Engineer: What are we starting from? The target is an HNH domain-containing protein: MWNGVRELHRQTRATSIKAAVKQAVWERDGGRCIICGRPGNPWCHYISRAQGGLGIVENVITLCDPCHRRLDQSADRAALKEALANYLRRKYPEWDETKLIYKKGT

The binder is this nanobody: ELQLVESGGGLVQAGGSLTVSCAASGFSISGPFLHWSRQAPGKERELVATILSDDITGYADTVKGRFTISRDNAKNTLYLQMNSLKPEDTAMYYCARSGPESGKFSYWGQGTQVTVSG

Predicted complex (target, then binder):
């Protein structure tokens, strides 16, 4: 059988953000977009799901929709990504960007 | 009325340093979500530095290690310290409240010109 289907299920499960993670991220972020301070959504991957970003608190941030789109824009992306990484690093002292990506067999 | 007024721009030699300032009125800069952007002639506006709550910062790759964003809440003023300036840093520099560029949550000053000569 096509082994890509079994691997896709594992990756989908690992990169999905569960309700408990959304709740923890909401509480950590005070319910507000980390970039602009408006009410935000606690389900934005720091490393995107398409890139294999895990659905764990170390990889999820509260952002409003406009700021989430701004993060994806090339001109602003680098500065915003660095600020968000520094935010996560302050919240998690052992934060390691290389550990946020789904790897086969996890 | 909300205002952001940039100042401190000028002509500087390559390798030199310059600090630009942004005085805010009508709101407190003690909240998070401030940034500096720049626009060179013929180029799109670029976010160069941002400052979040608790003074957490982020920088564009082109300026990282050379530029420092900071704020003085008592003076209600945002700063950008620019060191090791290059001709490529020549641009109009704008301070702004962070948020969607085209949304009602972004506000831009008039800008201050920085010109770096080789």
């Amino acid at each position: 059988m096509w082994n890509g289907v079994r691997e896709l299920h594992r990756q989908t499960r690992a990169t999905s953000i569960k309700a408990a993670v959304k709740q923890a991220v909401w509480e950590r972020d005070g319910g507000r977009c980390i970039i602009c301070g408006r009410p935000g959504n606690p389900w934005c991957h720091y490393i995107s799901r398409a890139q294999g970003g895990l659905g764990i608190v170390e990889n999820v941030i509260t952002l409003c929709d406009p700021c989430h789109r701004r993060l994806d824009q090339s001109a602003d992306r680098a500065a915003l990504k660095e600020a968000l990484a520094n935010y996560l690093r302050r919240k998690y002292p052992e934060w390691d960007e290389t550990k946020l990506i789904y790897k086969k067999g996890t | 009325e909300l205002q952001l007024v940039e100042s401190g721009g000028g002509l500087v030699q390559a390798g030199g340093s310059l600090t630009v300032s942004c005085a805010a009125s009508g709101f407190s800069i003690s909240g998070p979500f401030l940034h500096w952007s720049r626009q060179a002639p013929g180029k799109e506006r670029e976010l160069v530095a941002t400052i979040l709550s608790d003074d957490i910062t982020g920088y564009a790759d082109t300026v990282k290690g050379r530029f420092t964003i900071s704020r003085d809440n008592a003076k209600n003023t945002l700063y950008l310290q620019m060191n090791s300036l290059k001709p490529e840093d020549t641009a109009m520099y704008y301070c702004a409240r962070s948020g969607p560029e085209s949304g009602k949550f972004s506000y831009w000053g008039q800008g201050t010109q920085v010109t770096v000569s080789g």

Analyst: Every structure and binding outcome here is computed, not measured. Numbering runs sequentially along each chain. The binder's CDR1 meets the target loop Ile34 to Gly37, while CDR2 and nearby framework residues lie along the mostly helical target stretch from Asp76 to Arg90. Each candidate carries substitutions in the template, the best binder so far.

Engineer: How would you classify the effect on binding of valine in place of His35 and tyrosine in place of Ile56?

Analyst: Greatly decreased, by prediction. His35 hydrogen-bonds to target Arg70, and Ile56 rests against target Asn86, Tyr87 and Arg90. Valine cannot make that bond and tyrosine may crowd the helix, but no reliable pose emerges.

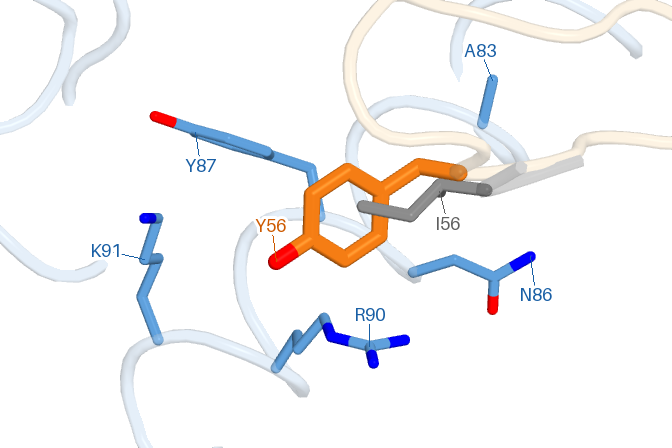
Tyrosine in place of Ile56 (old side chain gray, new orange), with target Asn86, Tyr87 and Arg90 in blue. The close-ups each come from a single predicted structure, whose polar contacts are dashed; only those that persist from model to model count as bonds in the text.

Engineer: Would tyrosine in place of Thr50, with isoleucine in place of Pro100, bind less well than the template?

Analyst: Yes, far less well in the prediction, with no dependable placement. Thr50 grazes target Ala79, Leu80 and Ala83, where a ring may not fit. Pro100 has no steady contact to lose.

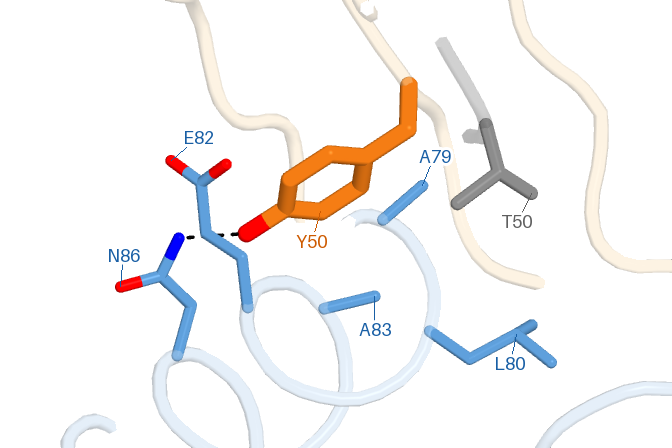
Tyrosine in place of Thr50, with target Ala79, Leu80 and Ala83.

Engineer: Do lysine in place of Leu52 and glycine in place of Tyr59 strengthen the binder's hold?

Analyst: No, predicted binding gets much weaker, and the pose is uncertain. Lysine would put charge where Leu52 meets nonpolar target Ala83, and glycine may loosen the backbone that bonds to target Glu82.

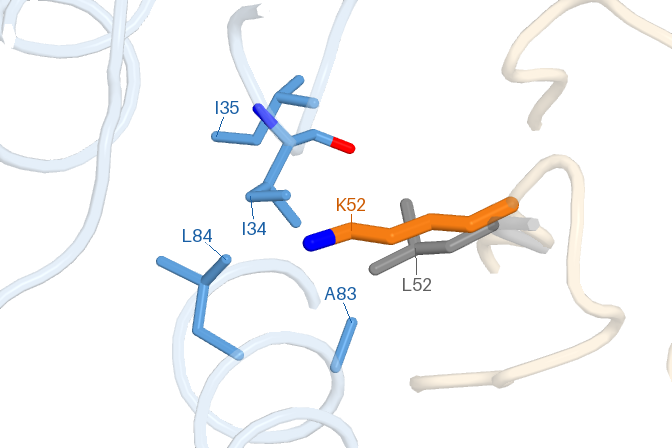
Lysine in place of Leu52, overlaid on the template's pose, with target Ile35 and Ala83.

Engineer: Do leucine in place of Phe33 and tryptophan in place of Gly58 reduce binding?

Analyst: Yes, sharply, as modelled, leaving no trustworthy pose. Phe33 covers target Ile34 to Gly37. Gly58 skims target Ala79, Glu82 and Ala83, perhaps too closely to admit tryptophan.

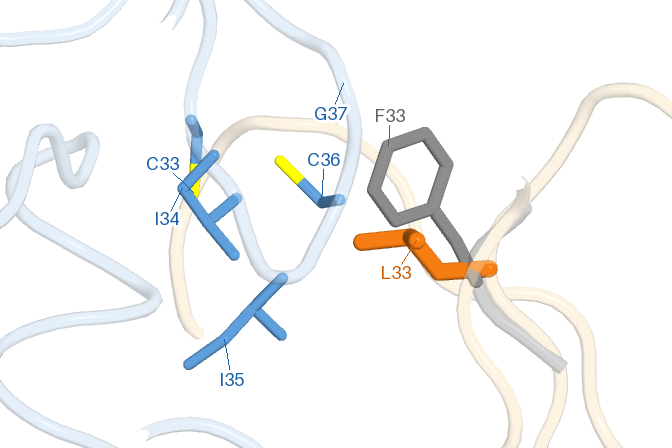
Leucine in place of Phe33, overlaid on the template's pose, with target Cys33 to Gly37.

Engineer: Is isoleucine in place of Leu52, with histidine in place of Gly58, better, worse or the same?

Analyst: Far worse for predicted binding, with no settled placement. Isoleucine changes the branching beside target Ala83, and histidine adds bulk by the same helix. Either could be responsible.

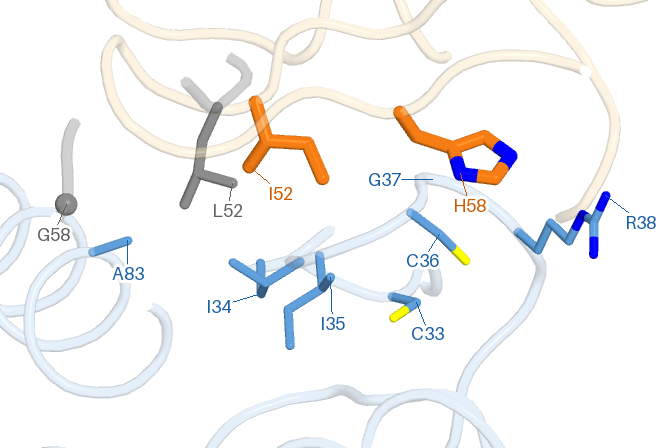
Isoleucine in place of Leu52 and histidine in place of Gly58, with target Ile35 and Ala83.

Engineer: How would proline in place of Gly58 and methionine in place of Gly99 change engagement?

Analyst: They greatly weaken computed engagement, leaving the new contacts unknown. Gly99 in CDR3 brushes target Cys36 and Cys67. Replacing both glycines may cost clearance or backbone freedom.

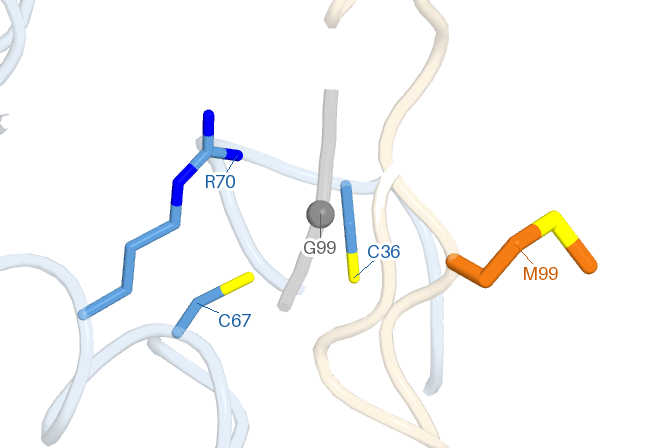
Methionine in place of Gly99, overlaid on the template's pose, with target Cys36, Cys67 and Arg70.

Engineer: Classify binding with serine in place of Thr50 and leucine in place of Tyr59.

Analyst: Greatly decreased in the prediction, with no reliable pose. The old contacts hardly explain it, since Thr50 touches lightly and Tyr59 bonds to target Glu82 through its backbone. These side chains may support CDR2's shape.

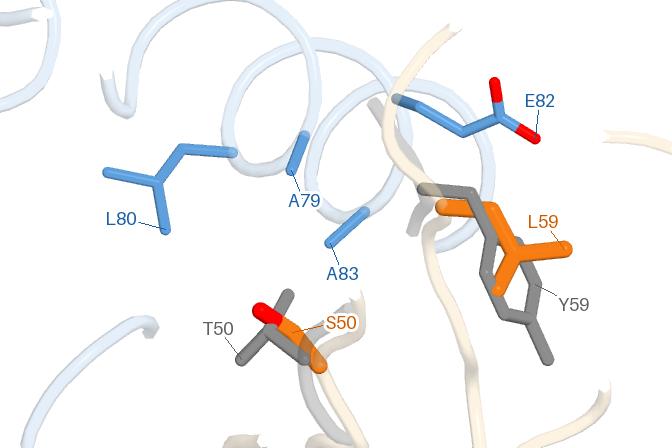
Leucine in place of Tyr59 and serine in place of Thr50, with target Ala79, Leu80, Glu82 and Ala83.

Engineer: Would lysine in place of Asp54, with leucine in place of Thr57, bind less well?

Analyst: No, about as well, by prediction, so the template stays. Their respective backbone hydrogen bonds to target Arg90 and Asn86 survive, which may explain the tolerance, although lysine sits near the like charge of target Lys91.

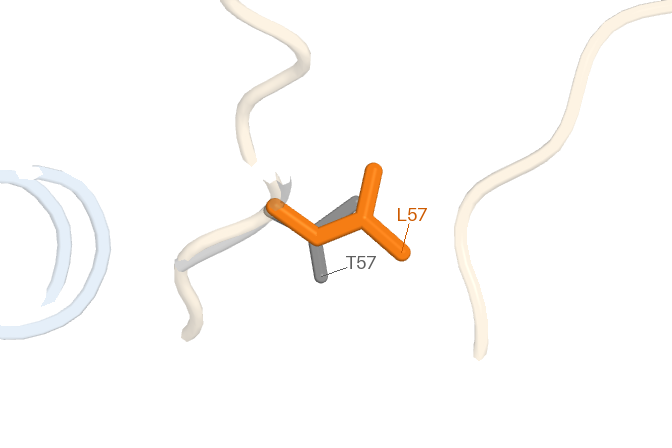
Leucine in place of Thr57, with no target residue close enough to draw.

Engineer: Do glutamate in place of Asp54 and phenylalanine in place of Thr57 strengthen the hold?

Analyst: No, modelled binding stays roughly level, and neither is kept. Glutamate loses the bond to target Arg90, suggesting it is dispensable, while phenylalanine retains the backbone bond to target Asn86.

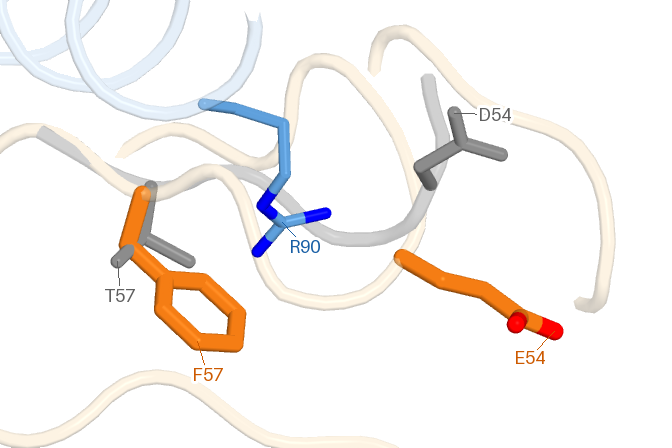
Phenylalanine in place of Thr57 and glutamate in place of Asp54, with target Arg90.

Engineer: Do alanine in place of Pro100 and threonine in place of Ser102 reduce binding?

Analyst: No, they increase predicted binding, and this candidate becomes the template. Neither old residue has a steady contact, nor does threonine, and alanine only grazes target Arg38. The contacts explain little, though CDR3 may settle more comfortably.

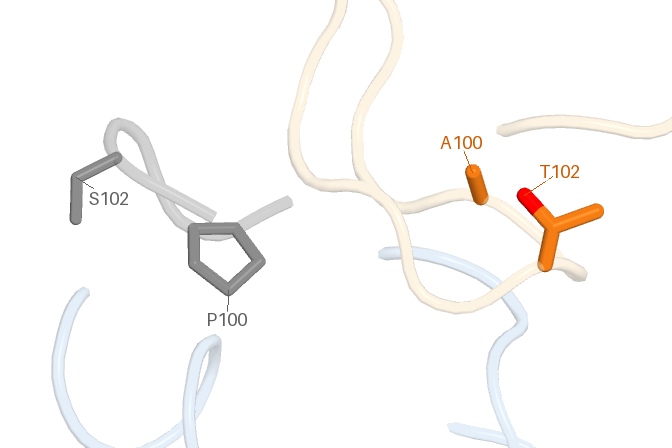
Alanine in place of Pro100 and threonine in place of Ser102, with the old binder overlaid on the new pose and no target residue within drawing range.

Engineer: Is isoleucine in place of Phe33, with methionine in place of Gly58, better, worse or the same?

Analyst: Far worse, as computed, with no credible placement. The ring against the target loop goes, and position 58 again gains a side chain where space may be tight.

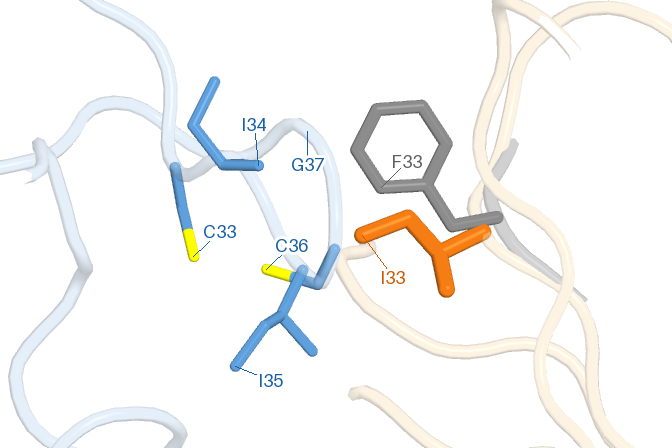
Isoleucine in place of Phe33, overlaid on the template's pose, with target Cys33 to Gly37.

Engineer: How would valine in place of Thr57 and asparagine in place of Gly99 change engagement?

Analyst: They leave predicted engagement about unchanged, so the template stands. Valine keeps the backbone bond to target Asn86. Asparagine loses glycine's light touch on target Cys36 and Arg38, while binder Thr102 gains a backbone bond to that arginine.

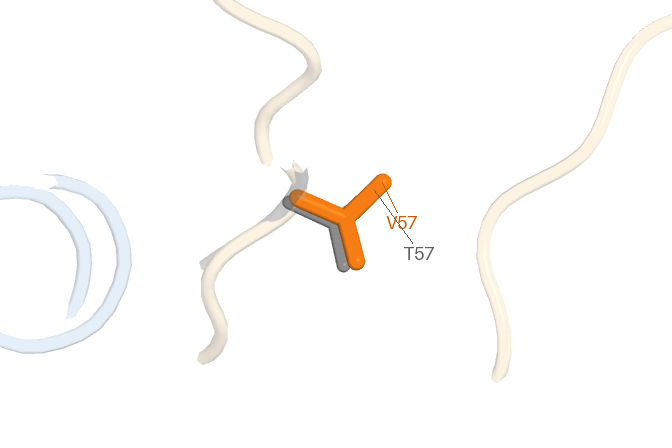
Valine in place of Thr57, with no target residue near enough to show.

Engineer: Classify binding with tryptophan in place of both Asp54 and Ile56.

Analyst: Greatly decreased, as modelled, with the pose unresolved. Two large rings may overfill the space by target Asn86, Tyr87 and Arg90, where isoleucine fits.

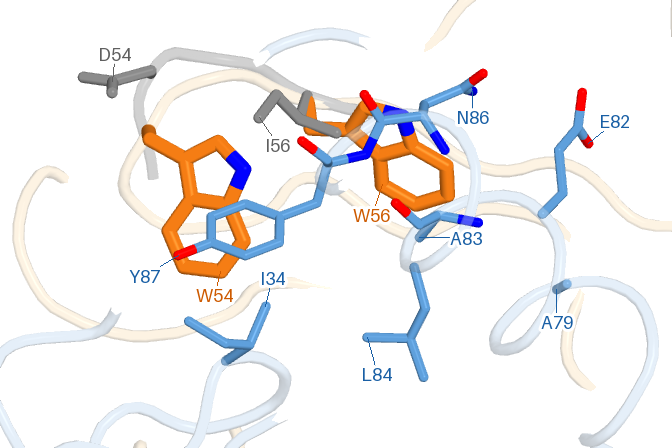
Tryptophan in place of Ile56 and Asp54, overlaid on the template's pose, with target Ala83, Asn86 and Tyr87.

Engineer: Would proline in place of Ile56, with glycine in place of Thr57, bind less well?

Analyst: Yes, less well in the prediction. Both make backbone bonds to target Asn86, but proline lacks isoleucine's reach to target Tyr87 and Arg90. The binder shifts, its Phe33 leaving target Cys36 and Gly37 for Ala83, so Ile56 may help hold the alignment.

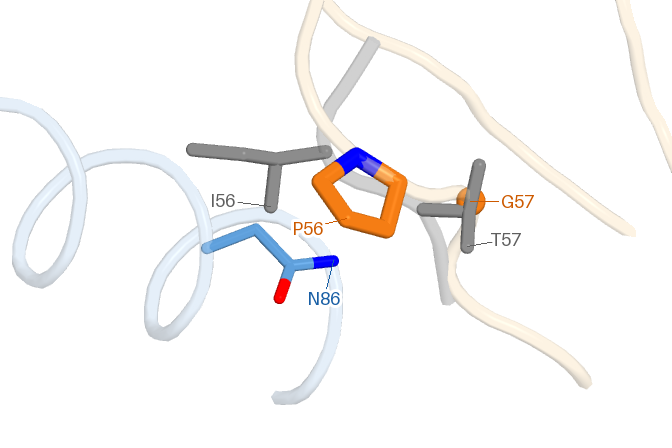
Proline in place of Ile56 and glycine in place of Thr57, with target Asn86 and the old binder overlaid on the new pose.

Engineer: Do histidine in place of Leu52 and threonine in place of Ile56 strengthen the hold?

Analyst: No, expected binding gets far weaker, with no clear pose. In this template Leu52 lies against target Ile35 and Ala83. Both substitutions make hydrophobic contact residues more polar, which probably suits this surface poorly.

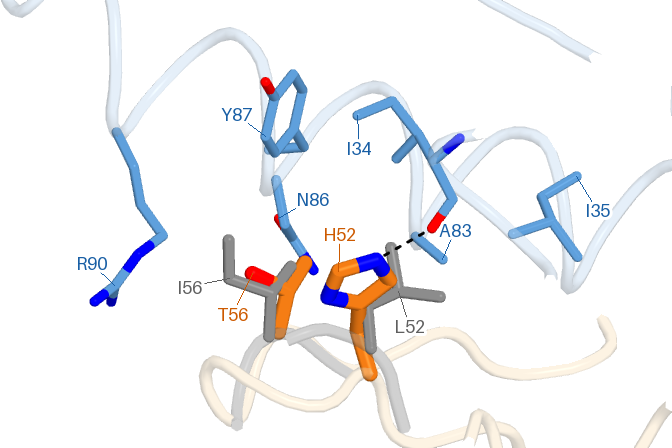
Threonine in place of Ile56 and histidine in place of Leu52, with target Ile35, Ala83 and Tyr87.

Engineer: Does tyrosine in place of both Ser98 and Glu101 reduce binding?

Analyst: No, predicted binding holds, and the template stays. Tyr98 keeps serine's contact with target Cys36 and adds target Ile35 and Arg70. Tyr101 brushes target Arg38, whereas glutamate has no steady partner. The extra contact brings no evident gain.

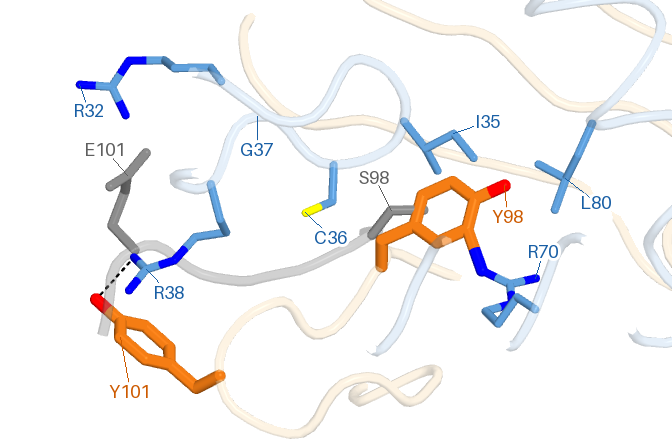
Tyrosine in place of Ser98 and Glu101, with target Ile35, Cys36, Arg38 and Arg70.

Engineer: Is proline in place of Phe33, with aspartate in place of Gly99, better, worse or the same?

Analyst: Better for predicted binding, making it the new template. Proline covers less of the target loop, just Ile35 and Cys36, and aspartate only skims that cysteine. However, binder Ser98 gains a hydrogen bond to target Ile35's backbone, and binder Thr102 a backbone bond to target Arg38. CDR3 may seat better, though neither substitution can be credited alone.

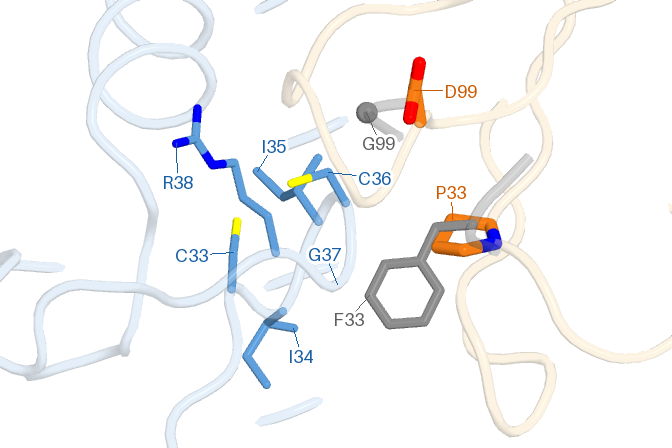
Proline in place of Phe33 and aspartate in place of Gly99, with target Cys33 to Arg38.

Engineer: How would alanine in place of Ser98 and arginine in place of Ala100 change engagement?

Analyst: They weaken modelled engagement. Alanine still meets target Cys36 but lacks the hydroxyl that bonds to target Ile35. Where Ala100 only grazes the loop, binder Arg100 and Glu101 make backbone bonds to target Arg38. The lost hydroxyl or the added positive charge may outweigh these.

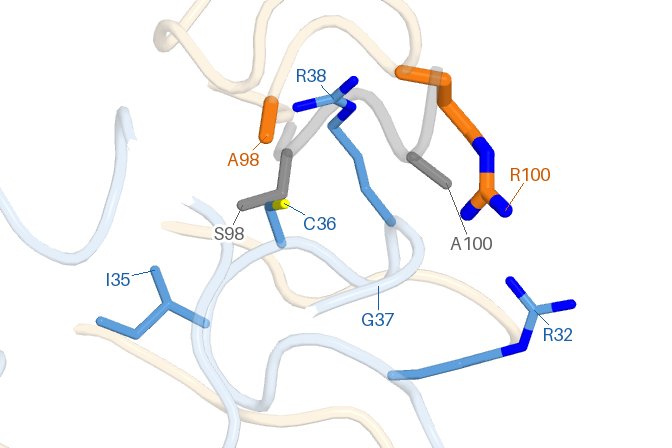
Arginine in place of Ala100 and alanine in place of Ser98, with target Ile35, Cys36 and Arg38.

Engineer: Which candidate ranks highest overall?

Analyst: The one carrying Pro33, Asp99, Ala100 and Thr102. It is predicted to bind far better than the start, with moderate confidence in its interface. Its sequence is: ELQLVESGGGLVQAGGSLTVSCAASGFSISGPPLHWSRQAPGKERELVATILSDDITGYADTVKGRFTISRDNAKNTLYLQMNSLKPEDTAMYYCARSDAETGKFSYWGQGTQVTVSG

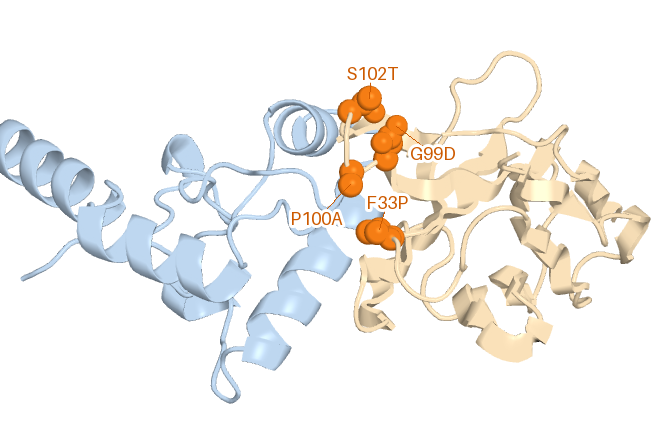
The whole final complex, target pale blue and binder pale orange, with side chains that differ from the start as orange spheres.

Engineer: What does this target want from a binder?

Analyst: Along the target helix, the predictions favor medium-sized hydrophobic side chains, as in binder Leu52 and Ile56, with Thr50, Gly58 and Tyr59 preserved. Binder position 57 bonds through its backbone and accepts varied side chains, and position 54 accepts either charge. In the framework, Leu47 lies against target Asp76, Ala79 and Leu80, and Lys64 forms a salt bridge with target Glu82, though neither is varied.

At the target loop, they favor compact binder Pro33 paired with Asp99, Ala100 paired with Thr102, and a hydrogen-bonding serine at 98, although tyrosine is tolerated there in an earlier template. They disfavor candidates with large rings at binder positions 50 or 56, polar residues at 52, or any replacement of Gly58. Because the substitutions come in pairs, each single-position preference remains an inference.